Designing a minibinder for a Bacillus cereus DUF3846 protein

The target was a DUF3846 domain-containing protein from Bacillus cereus.

Target sequence: MKNYIRVVLVEAGNPEIKIIEKWEHTLDTVQQFVGGMIQPIRVNSSVTLWMNEEGKMQQLEPNFNLLNKEGVPVDTVVGNVIIAGTNSEGDDVSLTDEEIELLQERFINRHMFQL

Starting binder sequence: MSEEEREELEERLVFALKDFIRSLMAFLKLLKKSGREPDIAEEAIEMLREAMKSDDPEEIARKLEEVFSKLPPDYTSMKNRMKRLQEMLRR

The two are predicted to dock like this:
């Protein structure tokens, strides 16, 4: 049985984030989308950002800067990104409406994302 | 170092280690669902659940080392993040 969840895609070079209502979220589909091995970055207790583990070594296109809670840039995210919900057991789940709104607000400046 | 400063450092380390554990659990759940090494992924998840119950940063770090010893060597970025956290513990 396939498990489909609501996610946000943030493609390098695309000025708009994309909400996908039914994303098949598996190791293979995430690896295919980011172009390699994956790594997770926590946005908060229920939201996880997935990106290429080796994106800087592969010289993938810059996407956005990560800012810490003080608003200081701490990293540059390169390549395509998938943002999904994550429950307390680590399972991938659909982003809630509130989480989608949060992500839209955090990407008002498309090139900056505050954690 | 004062006792208050030591306690504050330990709390920050425990928080950072547990936040890292949650990231690792999310990855392991994807690995388990993929069918690649599902028994290894499940065993690692259970070990991390036990680590989440601790407030001792050295115990948490030891359990993390054990988990990484079972994982395929492909996950260098996550291993490097763990190593940096362990270096903070030694200071």
């Amino acid at each position: 049985m396939k498990n489909y969840i609501r996610v946000v895609l943030v493609e390098a070079g695309n000025p708009e984030i994309k909400i996908i209502e039914k994303w098949e979220h598996t190791l293979d589909t995430v690896q295919q989308f980011v172009g390699g091995m994956i790594q997770p970055i926590r946005v908060n207790s229920s939201v996880t950002l997935w990106m290429n583990e080796e994106g800087k070594m592969q010289q993938l296109e810059p996407n956005f800067n990560l800012l810490n809670k003080e608003g200081v840039p701490v990293d540059t995210v390169v390549g395509n990104v998938i943002i999904a919900g994550t429950n307390s057991e680590g399972d991938d789940v659909s982003l809630t409406d509130e989480e989608i709104e949060l992500l839209q607000e955090r990407f008002i400046n498309r090139h900056m994302f505050q954690l | 170092m004062s006792e208050e400063e030591r306690e504050e450092l330990e709390e920050r380390l425990v928080f950072a280690l547990k936040d890292f554990i949650r990231s690792l659990m999310a990855f392991l759940k994807l690995l388990k669902k993929s069918g690649r090494e599902p028994d290894i992924a499940e065993e690692a998840i259970e070990m991390l659940r036990e680590a989440m119950k601790s407030d001792d940063p050295e115990e948490i770090a030891r359990k993390l080392e054990e988990v990484f010893s079972k994982l395929p060597p492909d996950y260098t970025s996550m291993k490097n993040r763990m190593k940096r956290l362990q270096e903070m513990l030694r200071r």

All structures and changes in binding described here were computational predictions, and none was checked by experiment.

1. The mutant D19->L/A26->F/L31->R/R81->E ranked far lower than the starting binder, which remained the parent sequence. No reliable bound arrangement emerged. In the parent's first helix, D19 had formed a salt bridge with target R42 and A26 had rested against target W50, while R81 in the fourth helix had hydrogen-bonded to the backbone of target P40. Leucine cannot pair with a charge, and phenylalanine may have crowded W50, but no edit could be blamed individually.

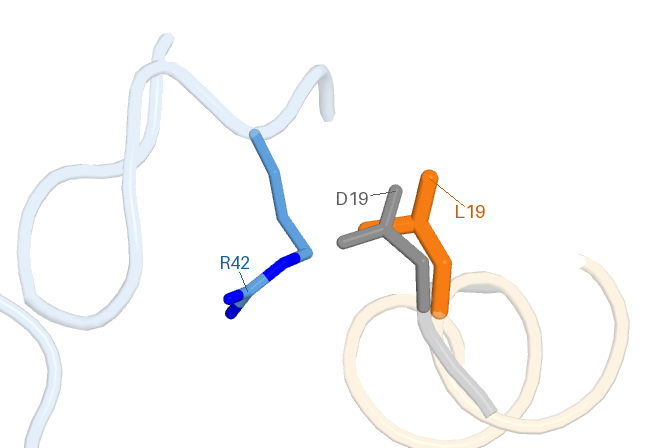
D19->L beside target R42, with the mutant laid onto the parent's pose; in the close-ups the old side chain is gray, the new one orange and the target's residues blue. In every panel, a dashed line is a polar contact in that particular model; the text follows the consensus of the predictions, so the two can differ.

2. The single edit R22->M ranked higher and was carried forward. In the first helix, the binder's arginine had lain against target R42, putting two positive charges close together. Methionine kept that packing and also reached target S88. The likely benefit was that a long, neutral side chain could cover R42 without repelling it.

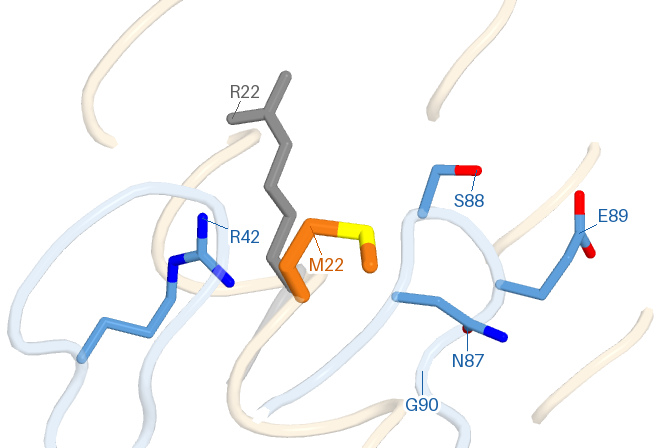
R22->M with target R42 and the stretch from N87 to G90.

3. With L30->A/K33->F/R49->Q/D74->E, the design ranked far lower, and the parent sequence stayed. The model could not place this mutant with confidence. Binder L30 had packed against target H25, T26 and W50, a surface that alanine is probably too short to fill. Glutamine also could not keep the salt bridge from R49, in the binder's second helix, to target E89. Either loss, or the other edits, might have contributed.

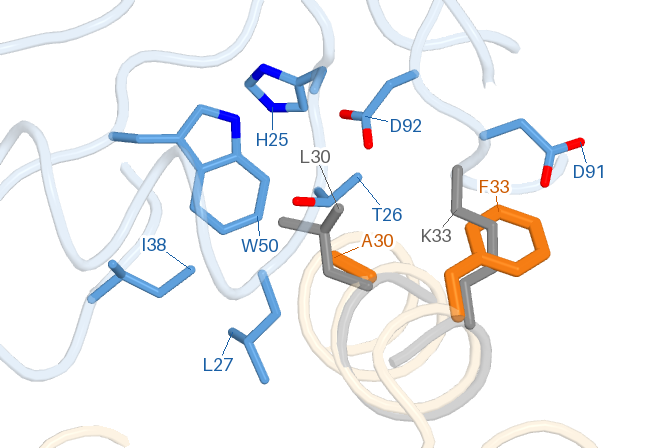
L30->A/K33->F laid onto the parent's pose, near target residues including H25, T26, W50 and D92.

4. L9->R/M78->R ranked higher and became the parent sequence. Position 9, in the first helix, had no lasting target contact before or after, and the edit in the fourth helix gave up the packing of M78 on target P40. Nearby, binder Y75 moved from target M37 to L27, and binder T76 gained a hydrogen bond to target E53. These mixed changes did not clearly explain the gain.

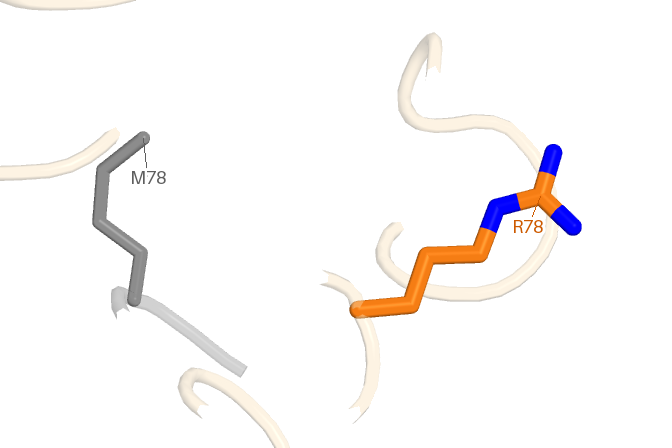
M78->R, with the old binder laid onto the new pose and no target residue near enough to draw.

5. The pair A26->S/Y75->N ranked far lower and was dropped. Serine still touched target W50, but brought a polar hydroxyl to an aromatic surface. In the loop before the binder's fourth helix, asparagine lost the tyrosine's packing on target L27, and neighboring T76 lost a hydrogen bond to target E53. Both edits reduced nonpolar surface at the interface, a plausible cause of the decline.

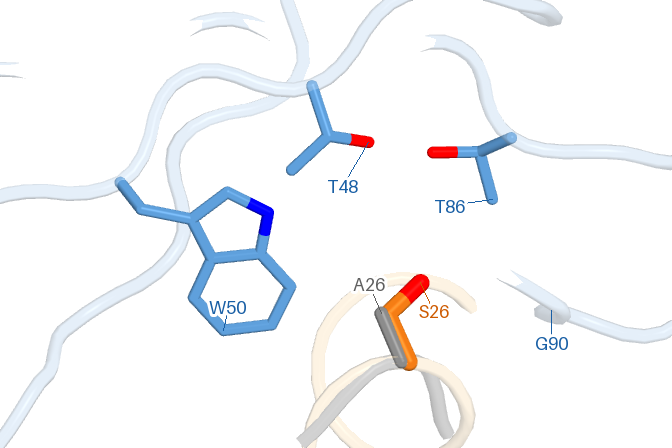
A26->S with target T48, W50, T86 and G90.

6. M25->L ranked about level with the parent sequence and was not kept. This first-helix methionine had only grazed target E89 and G90, and leucine only grazed G90. Exchanging similar hydrophobic residues at the edge of the interface apparently mattered little.

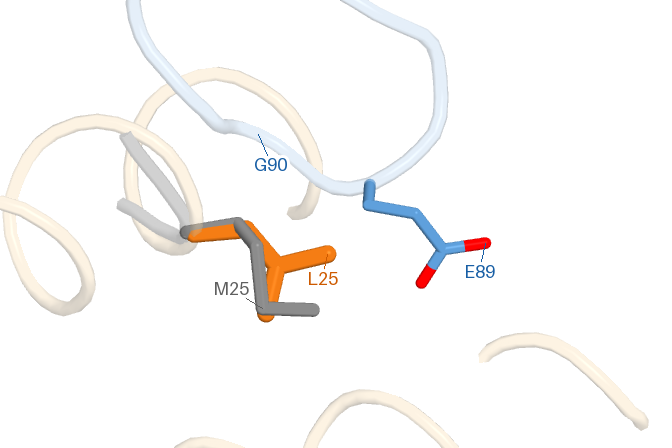
M25->L beside target E89 and G90.

7. The combination M22->D/L31->I/Y75->F/R84->Y ranked far lower, leaving the parent sequence in place. Aspartate might have seemed a natural partner for target R42, but it lacks the nonpolar length that methionine had laid against that residue. Binder Y75 also lost its hydroxyl, while L31 and R84 had only brushed the target. With no dependable model of the complex, the cause remained open.

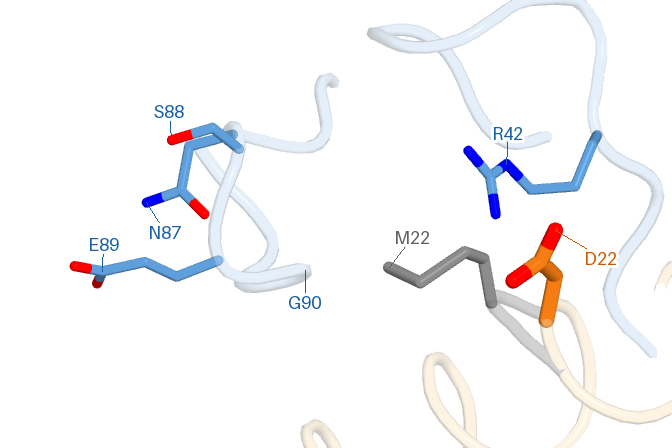
M22->D with target R42 and residues N87 to G90.

8. S23->A/M25->L/D74->N/R78->M ranked higher, and all four edits entered the parent sequence. In the first helix, alanine kept serine's packing on target P40 and R42 with a less polar side chain. The restored M78 packed on target Q39 and P40, where arginine had made no lasting contact. In the binder's loop, N74 settled against target M37, and Y75 left target L27 for M37 and E53. M25->L had made no difference alone, so the gain probably came from among the other edits.

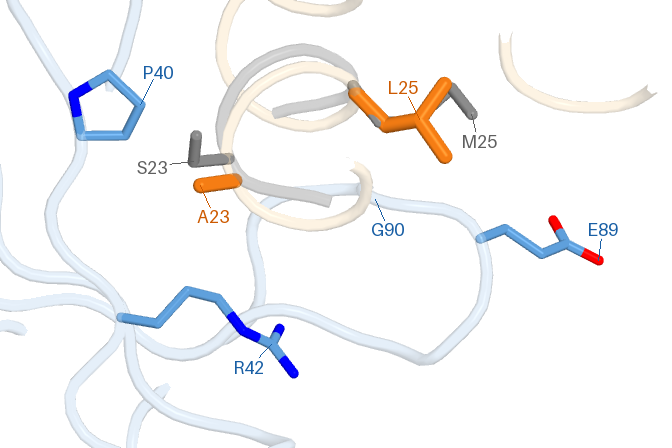
S23->A/M25->L with target P40, R42, E89 and G90.

9. The mutant A23->D/K29->H/R36->N/S77->Y ranked far lower and was discarded. Binder D23 gained a salt bridge to target R42, but two others disappeared, from binder K29 to target D91 and from the binder's loop residue R36 to target D28. Y77 added packing on target Q39 and P40 but lost one of serine's hydrogen bonds to E53. The new contacts apparently did not make up for those given away.

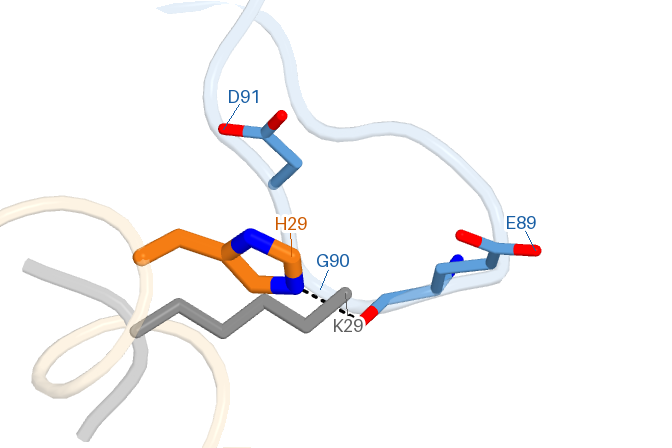
K29->H with target E89, G90 and D91.

10. A26->T/L31->F/N74->D ranked lower, so the parent sequence was unchanged. Binder T26 kept contact with target W50, reached T86 and hydrogen-bonded to the backbone of G90. F31 packed on target L27, and D74 still lay on target M37. The only packing lost was between binder M22 and target S88, so the contacts did not readily explain the result. A branched threonine may have fitted the helix less well than alanine.

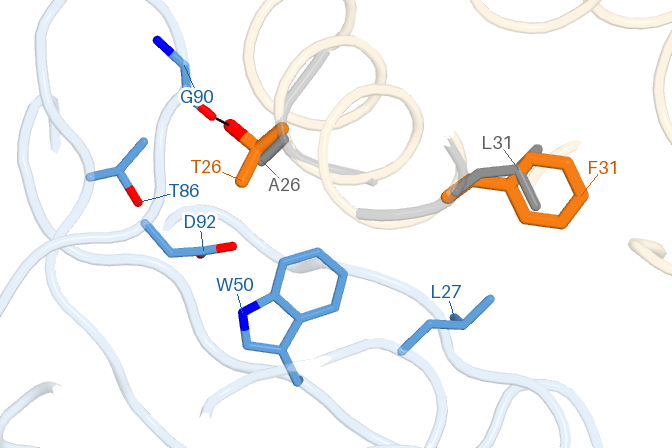
A26->T/L31->F with target L27, W50, T86, G90 and D92.

11. For L24->V/L30->F the ranking was also lower, and neither edit was kept. Binder position 24 only skimmed target P40 in either form. F30 retained target T26 and W50 and spread onto H25, L27, V30, I38 and D92. Wider contact did not mean better predicted binding: the rigid ring may have crowded the site, or valine may have weakened the first helix.

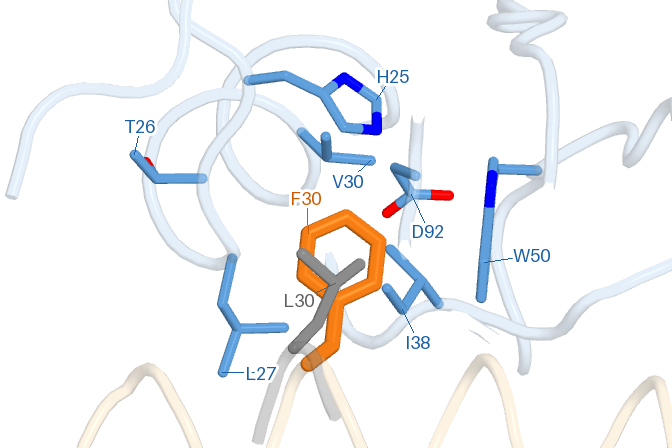
L30->F among target H25, T26, L27, V30, I38, W50 and D92.

12. The mutant D19->E/A26->G/N74->M ranked far lower than the parent sequence, which was retained. Binder E19 kept the salt bridge to target R42 but not aspartate's packing against it, and M74 still touched target M37. G26 was left almost out of reach of target W50. Glycine removes a packing methyl group and tends to loosen helices, making it a reasonable but unproven suspect.

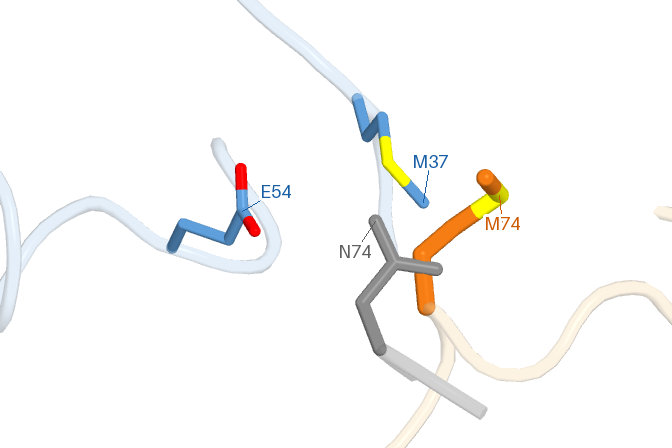
N74->M with target M37 and E54.

13. F27->V/L31->E ranked lower and was set aside. In the first helix, F27 had spanned target I38, P40 and W50, and the smaller valine no longer reached I38. E31 put a charge against the nonpolar target L27. The binder's loop also lost its packing on target M37 and E53. Poorer coverage of this hydrophobic surface was a likely explanation.

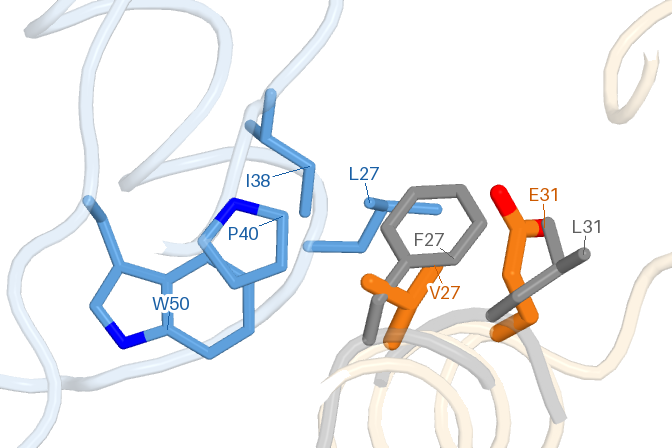
F27->V/L31->E with target L27, I38, P40 and W50.

14. With L31->H/I60->L/R91->Q, the design ranked higher and replaced the parent sequence. Binder L31 had scarcely met target L27, whereas the histidine ring packed on both L27 and I38. Position 60 in the third helix and position 91 at the binder's end had no lasting target contact. Histidine was therefore the most direct explanation, although it was never tried alone.

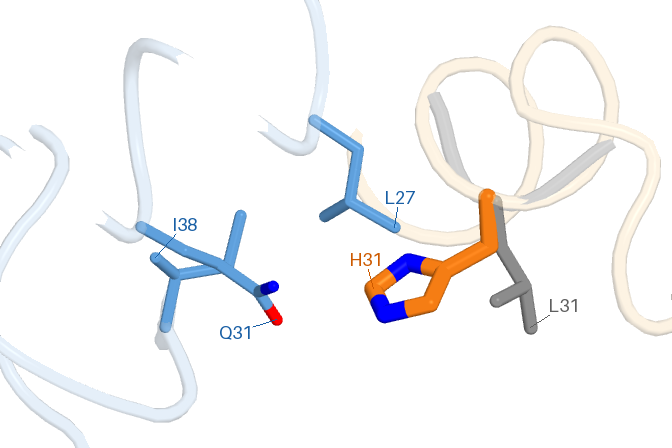
L31->H with target L27, Q31 and I38.

15. L30->M/A61->V/S77->R ranked far lower and was not adopted. Binder M30 touched more of the target than leucine had, adding H25, V30 and I38, while position 61 in the third helix made no lasting contact. At the start of the fourth helix, R77 traded serine's hydrogen bonds with target E53 for a salt bridge to E54. Binder N74 and Y75 also came away from target M37.

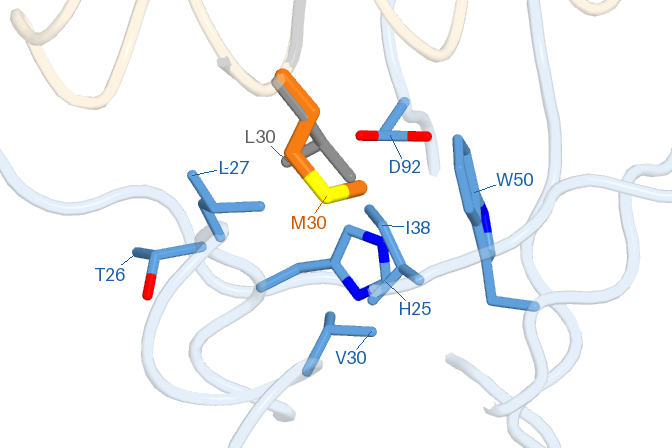
L30->M with target residues including T26, L27, I38 and W50.

16. On its own, L30->M ranked essentially the same as the parent sequence, which was kept. Methionine preserved the packing on target T26, L27 and W50 and added V30. A flexible side chain of about leucine's size thus seemed acceptable here, and was unlikely to have caused the previous mutant's decline.

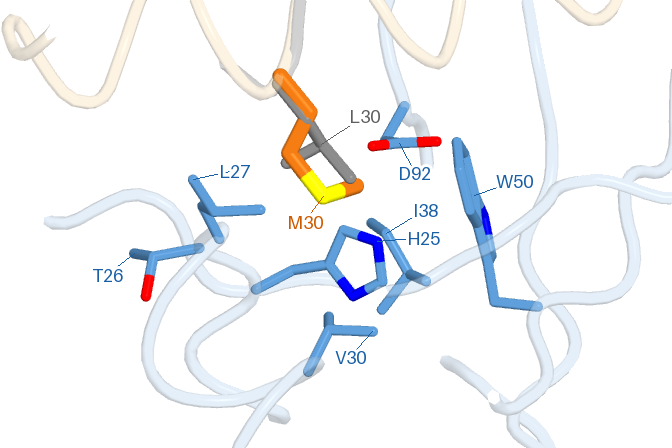
L30->M alone, with target residues including T26, L27, V30 and W50.

17. S77->R by itself ranked far lower and was rejected. Arginine formed salt bridges with both target E53 and E54, yet the hydrogen bonds between binder position 77 and E53, which involved backbone atoms, were gone. Again N74 and Y75 lost target M37, and Y75 lost E53. This edit was enough to account for the decline in mutant 15. Serine probably allowed a close approach that the long arginine prevented, despite its complementary charge.

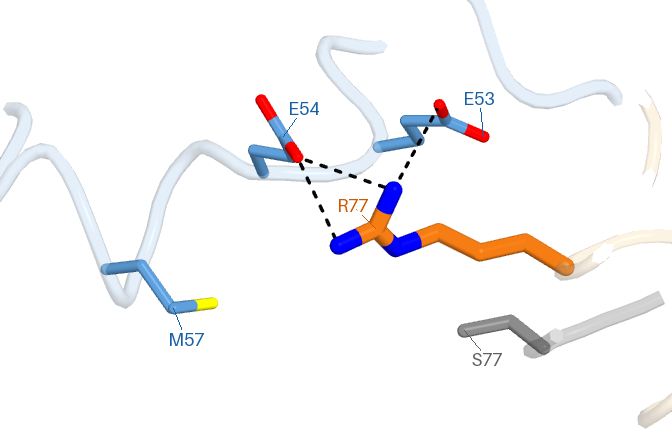
S77->R with target E53, E54 and M57, the old binder laid onto the new pose.

The best design was mutant 14, which ranked far higher than the starting binder and had a confidently predicted interface. Its net edits were L9->R/R22->M/S23->A/M25->L/L31->H/I60->L/D74->N/R91->Q.

Final binder sequence: MSEEEREEREERLVFALKDFIMALLAFLKLHKKSGREPDIAEEAIEMLREAMKSDDPEELARKLEEVFSKLPPNYTSMKNRMKRLQEMLRQ

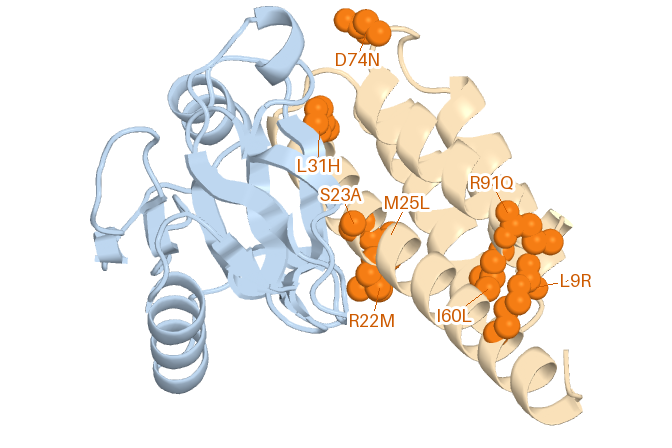
The final complex, with the target in pale blue, the binder in pale orange and side chains that differ from the start as orange spheres.

For this target, the predictions favored a first helix with a closely fitted, mostly nonpolar face. That meant a small alanine at binder position 26 against target W50, an aromatic F27 across I38, P40 and W50, leucine or methionine at 30, and histidine at 31 against L27 and I38. Around target R42 they favored an acidic D19, a neutral M22 and a small A23. Binder K29 and R36 supplied positive partners for target D91 and D28.

The second contact region lay along the binder's loop and fourth helix. There the favored arrangement had N74 and Y75 on target M37, a small S77 and neighboring backbone hydrogen-bonded to target E53, and M78 and R81 against target Q39 and P40.

The predictions argued most clearly against arginine at binder position 22 or 77, since those edits were isolated. Evidence from combined edits also discouraged replacing A26, shrinking F27, putting alanine or phenylalanine at 30, or giving up the salt bridges of D19, K29 and R36. Extra contacts and new charge pairs were not enough to improve predicted binding when they displaced a close fit.